# Designing a nanobody against an iron-containing alcohol dehydrogenase

The target is an iron-containing alcohol dehydrogenase from an unclassified Streptomyces, possibly just one domain of it.

Target sequence: MTFTYEALPMRVLFGAGSLGQLPQEADRLGLGRLLVLSTPGQRPLAERAAGLLGPTCAGLFGEARMHVPVEIADAARAAARDAGADGCLAIGGGSTVGLGKAAARDTGLPVIASAHSSPMP

Starting nanobody, numbered sequentially like the target: EVQLVESGGGLVQPGGSLRLSCAASDYLSRFIVMGWYRQAPGKGREFVAAIYRDGSTNYADSVKGRFTISRDNSKNTVYLQMNSLRAEDTAVYYCAALRRSYISPMYWGQGTQVTVSS

All structures and outcomes here are computed predictions, not laboratory measurements.

## The serines of CDR2 and CDR3

What happens when the binder takes S56F in CDR2 and S104A in CDR3? The mutant ranks far lower than the starting design. Originally, Ser56 hydrogen-bonds to the target's Arg48, and the backbone of Ser104 bonds to the backbone of the target's Leu60. The mutant has no reliable predicted pose, so its contacts are unknown. Both swaps remove a hydroxyl, but their effects cannot be separated, and the start remains the best design so far.

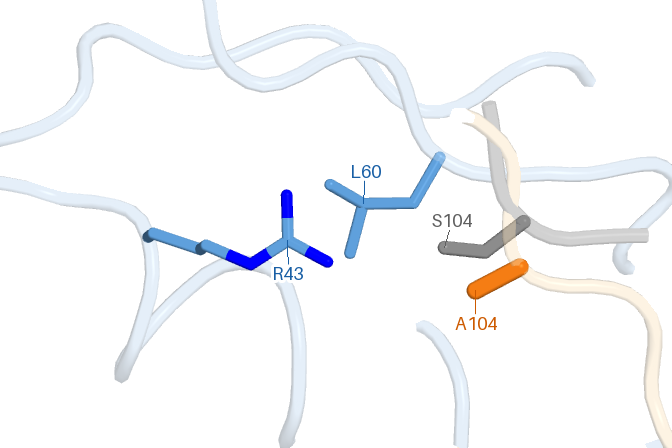
S104A near target Arg43 and Leu60, with the old side chain in gray, the new one in orange and target residues in blue. Here and below, any dashes link polar atoms that lie close in one sampled model; the discussion ignores those that don't recur across predictions.

How does S56W fare alone? It is inferior to the start by the score, and cannot be placed on the target with confidence. Serine's small hydroxyl can accept a hydrogen bond from the target's Arg48, whereas tryptophan is bulky and has no comparable acceptor. Losing that bond, or crowding the site, may explain the drop.

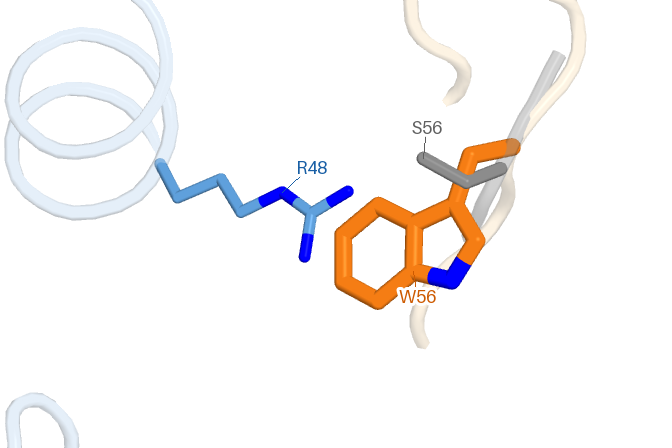
S56W beside target Arg48.

And S104W alone, in CDR3? This mutant also ranks lower than the start, with an uncertain pose. Tryptophan could in principle make the same backbone bond to the target's Leu60 that serine does. Such a bond needs the two chains close together, however, and a large ring may get in the way.

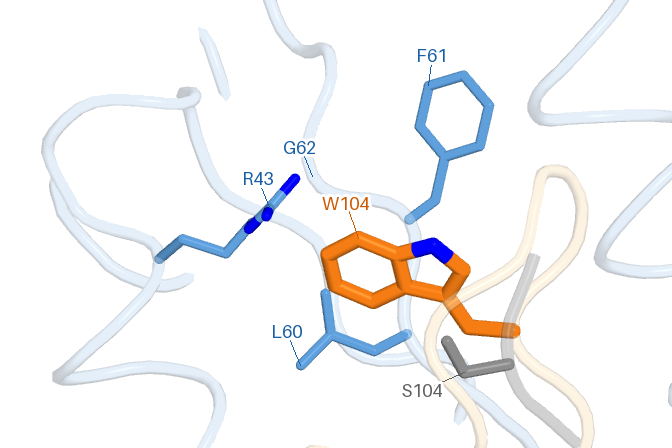
S104W with target Arg43, Leu60, Phe61 and Gly62.

## CDR3 along the target's strand

What if S104F is paired with its neighbor P105S? By the score, the result is far inferior to the start, and no trustworthy pose emerges. The binder's Pro105 only grazes the target's Ala58 and Gly59, but proline also restricts the backbone. Added bulk at 104 or a looser loop at 105 could disturb the pairing with the target's Leu60.

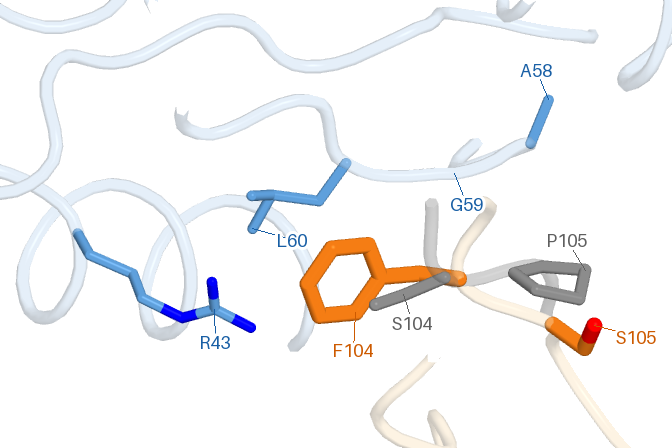
S104F and P105S with target Arg43, Ala58, Gly59 and Leu60.

What does M106E do further along CDR3? It ranks far lower than the start. The binder's Met106 rests against the target's Gly54 and Cys57, while the glutamate mutant finds no dependable pose. A flexible, nonpolar side chain suits this uncharged patch, and a carboxylate would probably give up its water there with little in return.

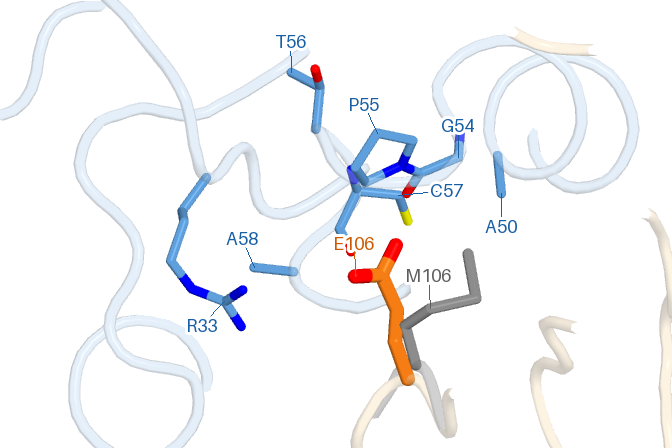
M106E, laid onto the earlier design's pose, with target residues including Ala50, Gly54, Pro55 and Cys57.

How about D54N in CDR2 together with Y102F in CDR3? The pair ranks lower than the start, and its placement is uncertain. In the starting binder, Asp54 brushes the target's Arg48, and Tyr102 lies against the target's Phe61 and Glu63. One swap removes a negative charge near an arginine, and the other removes a hydroxyl from a ring beside a glutamate. Either loss could matter.

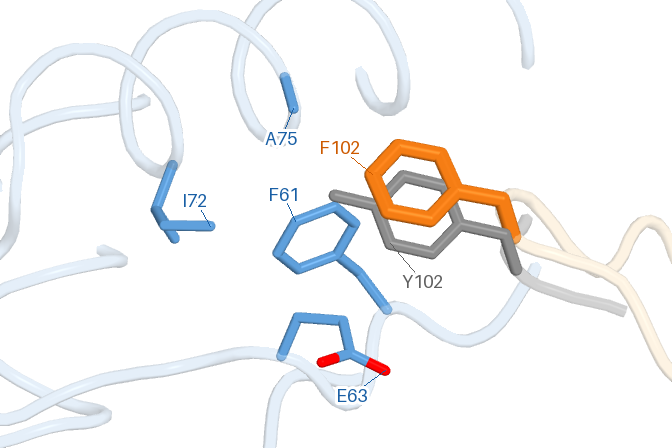
Y102F with target Phe61, Glu63, Ile72 and Ala75.

## CDR1 and CDR2 against the helix

What comes of combining I32E in CDR1 with N58F in CDR2? This mutant is far inferior to the start by the score and has no convincing pose. The binder's Ile32 sits against the target's Glu47, so a glutamate here could bring like charges together. The binder's Asn58 has only a glancing contact with the target's Leu52, and a ring there may add to the trouble.

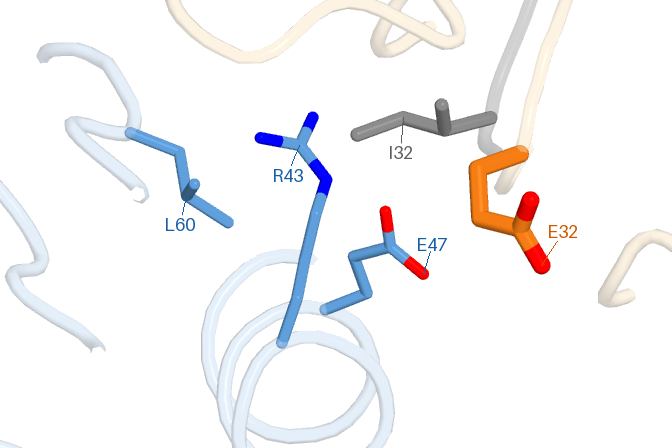
I32E with target Arg43, Glu47 and Leu60.

How does the CDR2 swap Y52E compare? It ranks lower than the start. The binder's Tyr52 leans on the target's Arg48, and the mutant yields no clear pose, even though its new charge is opposite to the arginine's. Arginine often lies well against an aromatic face, which may be worth more here than a possible salt bridge. The target's nearby Glu47 could also repel the new acid.

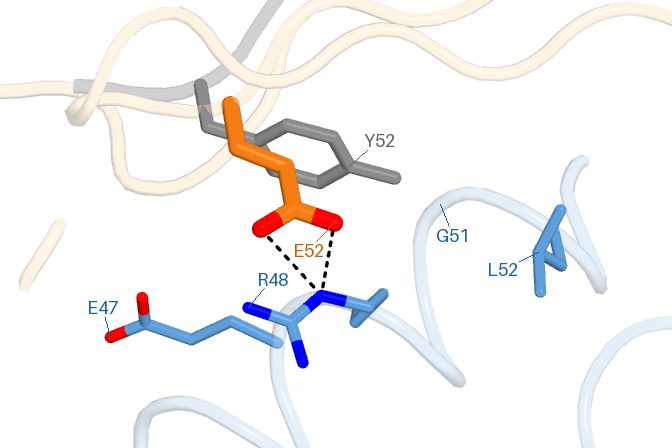
Y52E with target Glu47, Arg48, Gly51 and Leu52.

What about I32Q in CDR1? It ranks about level with the start, which stays the best design so far. Gln32 touches the target's Glu47 just as Ile32 does, so this contact does not seem to need a branched, nonpolar side chain. Glutamine resembles glutamate without the charge, which fits the idea of repulsion in the I32E mutant, although that mutant's second swap prevents a clean comparison.

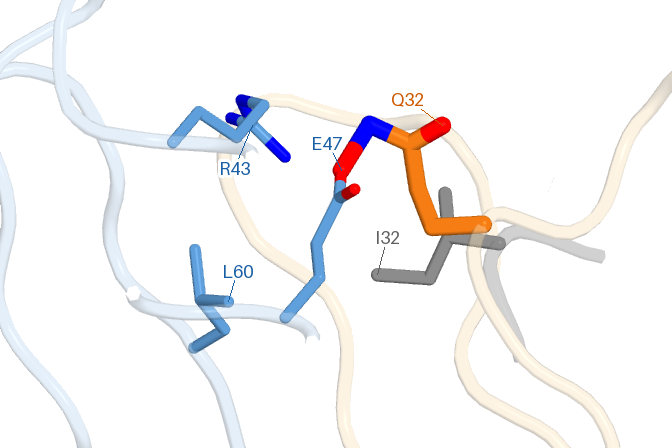
I32Q with target Arg43, Glu47 and Leu60.

Where do Y52F and N58W, both in CDR2, leave the design? It is inferior to the start by the score, with no reliable pose. Phenylalanine keeps the ring that meets the target's Arg48 but lacks tyrosine's hydroxyl, while tryptophan adds bulk where asparagine only skims the target's Leu52. Both mutants with a ring at binder position 58 rank lower, but neither tests it alone.

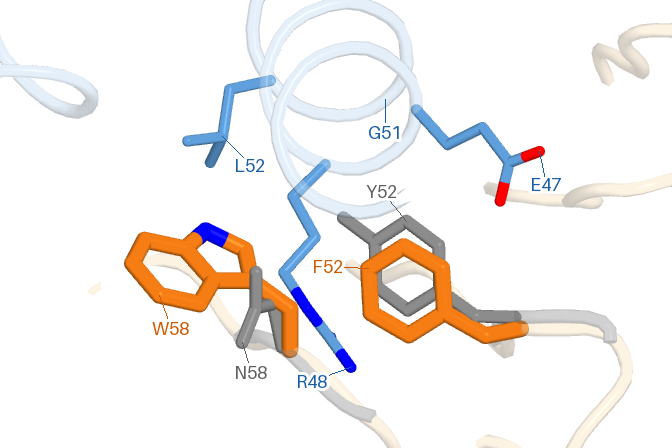
Y52F and N58W, laid onto the earlier design's pose, with target Glu47, Arg48, Gly51 and Leu52.

## CDR3 from tip to base

What is the effect of S104H with M106I? The mutant ranks far lower than the start, and its pose is unresolved. Histidine puts another ring at the binder position that pairs with the target's Leu60. Isoleucine is nonpolar like methionine, but it is shorter and branched, and may fit less well over the target's Gly54 and Cys57. The result cannot be pinned on either swap.

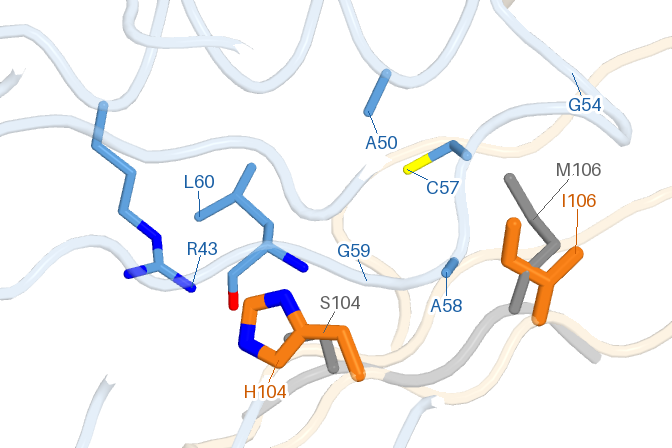
S104H and M106I with target residues including Arg43, Gly54, Cys57 and Leu60.

How does the binder respond to Y102S? By the score it is inferior to the start, and it has no well-defined pose. Serine keeps a hydroxyl but gives up the broad ring that covers the target's Phe61 and Glu63. With only one swap involved, this suggests that tyrosine's reach and flat surface matter.

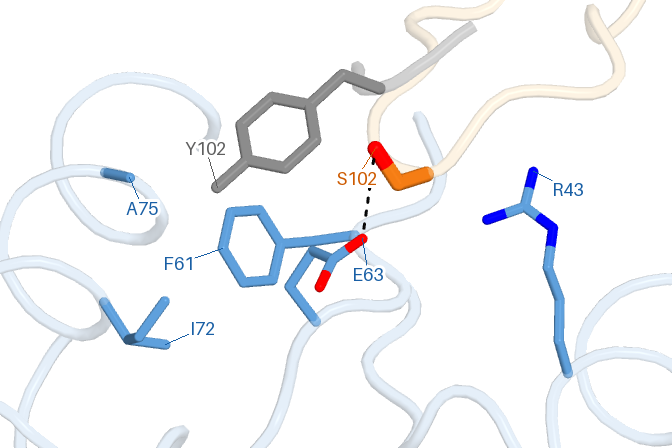
Y102S with target Arg43, Phe61, Glu63, Ile72 and Ala75.

What if S101Y and Y102R are made together? They rank lower than the start, again without a dependable pose. The binder's Ser101 hydrogen-bonds through backbone to the target's Arg43, an arrangement that a larger side chain might disturb. Arginine at 102 could in principle pair with the target's Glu63, but it replaces the ring next to the target's Phe61. Whatever the charge offers, it does not rescue this combination.

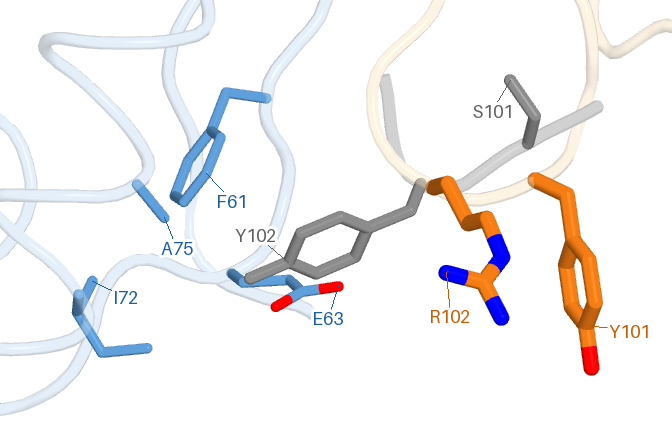
S101Y and Y102R with target Phe61, Glu63, Ile72 and Ala75.

What does L98M do at the base of CDR3? It ranks higher than the start and becomes the best design so far. Leu98 hardly reaches the target's Ala50 and Gly59, but Met98 settles against both and against Leu60 as well. The longer, unbranched chain appears to fill a nonpolar gap between the target's helix and strand. Elsewhere, the binder's Tyr102 gains contact with the target's Ala75, while its Met106 loses contact with the target's Gly54 and Cys57.

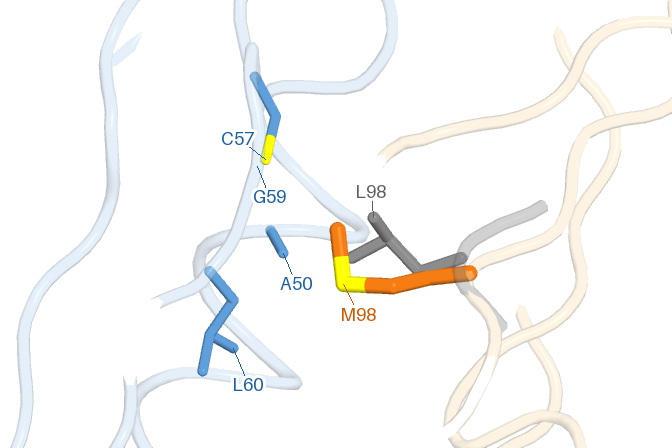
L98M with target Ala50, Cys57, Gly59 and Leu60.

## CDR1 and the neighboring loops

With Met98 in place, how do V33F in CDR1 and P105I in CDR3 fare? The mutant is far superior to the L98M design by the score, and both swaps carry forward. Val33 only grazes the target's Gly51, whereas Phe33 lies against Ala50 and Gly51, whose tiny side chains leave room for a ring on the helix surface. Ile105, like the proline before it, scarcely meets the target's Ala58 and Gly59, and the binder's Met106 regains the target's Gly54. The contacts point toward Phe33, but removing proline could also help the loop settle, and neither swap is tested alone.

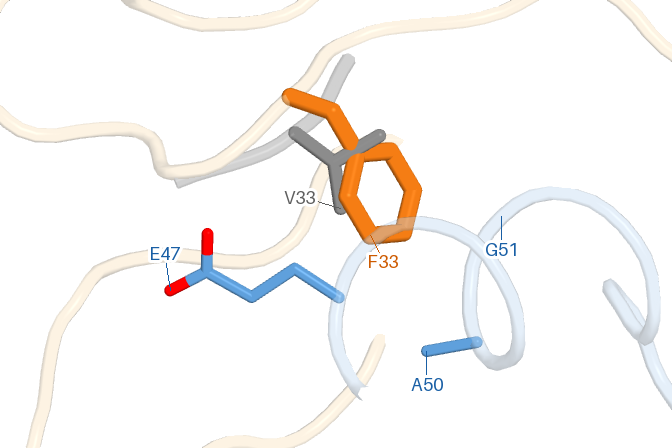
V33F with target Glu47, Ala50 and Gly51.

What happens if that design takes F33Y in CDR1 and Y52F in CDR2? It ranks far lower than the best design so far, and no confident placement is found. The first swap adds a hydroxyl to the ring on the target's Ala50 and Gly51, where there may be neither room nor a partner for it. The second removes one from the ring on the target's Arg48. Y52F has now appeared in two lower-ranking pairs, so Tyr33 cannot be singled out, and the binder keeps Phe33 and Tyr52.

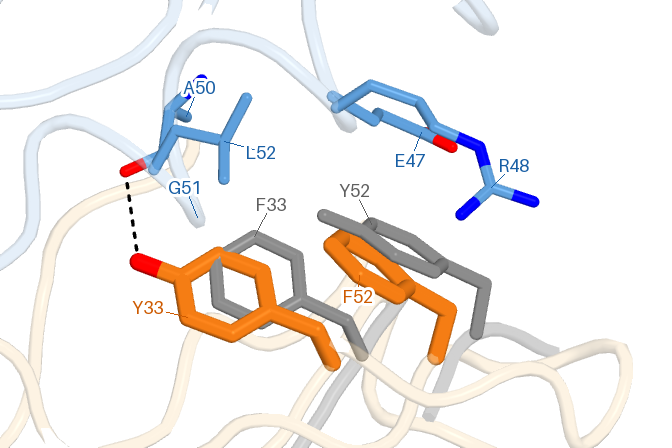
F33Y and Y52F with target Glu47, Arg48, Ala50, Gly51 and Leu52.

And what of I32A, next to Phe33 in CDR1? It is superior by the score to the best design so far, and is kept. Ala32 still touches the target's Glu47, as isoleucine does, and the binder's Phe33 now reaches that glutamate too. The smaller side chain may let the neighboring ring sit more closely against the helix. Together with the neutral result for glutamine in the starting design, this suggests that isoleucine's bulk is dispensable here.

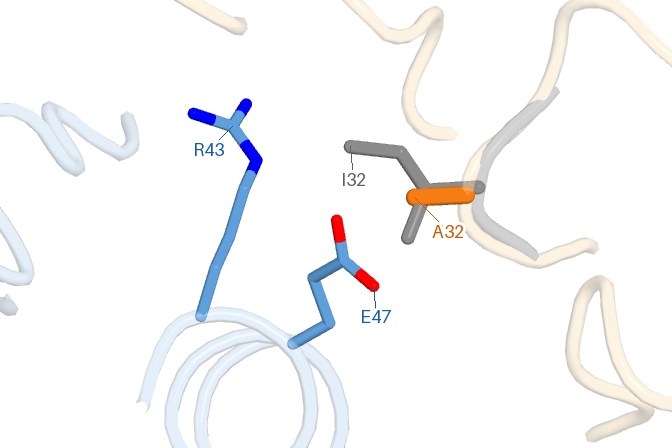
I32A with target Arg43 and Glu47.

## The whole interface

The best design overall carries I32A, V33F, L98M and P105I. It ranks far higher than the start, and its interface is predicted with confidence.

Final nanobody: EVQLVESGGGLVQPGGSLRLSCAASDYLSRFAFMGWYRQAPGKGREFVAAIYRDGSTNYADSVKGRFTISRDNSKNTVYLQMNSLRAEDTAVYYCAAMRRSYISIMYWGQGTQVTVSS

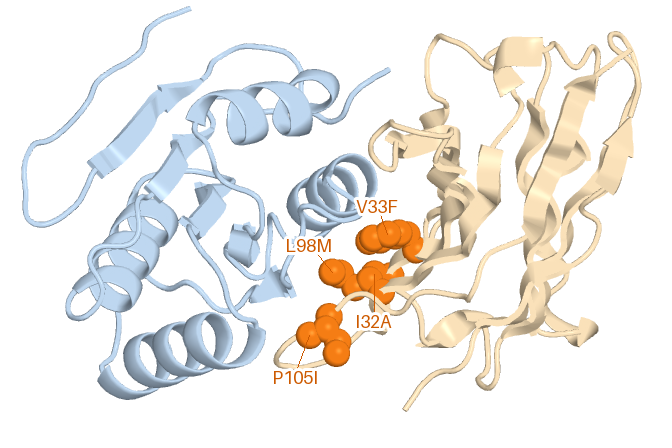
The final complex, with the target in pale blue, the binder in pale orange and the side chains that differ from the start as orange spheres.

Along the target's helix, the predictions favor nonpolar side chains that reach the small residues Ala50 and Gly51. The binder's Phe33 covers both, with a small, uncharged Ala32 beside it at the target's Glu47, and its Met98 spans the target's Ala50 and Leu60. At the target's Arg48, they favor keeping the ring of binder Tyr52 and the hydrogen-bonding hydroxyl of binder Ser56.

Along the target's strand, they favor serine at binder position 104. In the final model it pairs with the backbone of the target's Leu60 and also hydrogen-bonds to the target's Arg43, as does the binder's Ser101. The binder's Tyr102 supplies a broad ring for the target's Phe61, Glu63 and Ala75, and its Met106 offers a flexible, nonpolar chain to the target's Gly54 and Cys57.

Other binder contacts are never varied, so their preferences are untested. Ile103 lies on the target's Phe61 and Ala79, while the framework residues Tyr37, Phe47 and Trp108 cover the target's Gly51, Leu52, Gly54 and Pro55, with Tyr37 bonding to the Gly51 backbone.

The predictions argue most directly against tryptophan at binder positions 56 and 104, glutamate at 52 and 106, and serine at 102. An acid at 32, a ring at 58, and Y52F or F33Y are also suspect, though only from paired swaps. Overall, they favor filling the nonpolar gaps around the target's Ala50 and Gly51 while keeping the small hydrogen-bonding residues in place.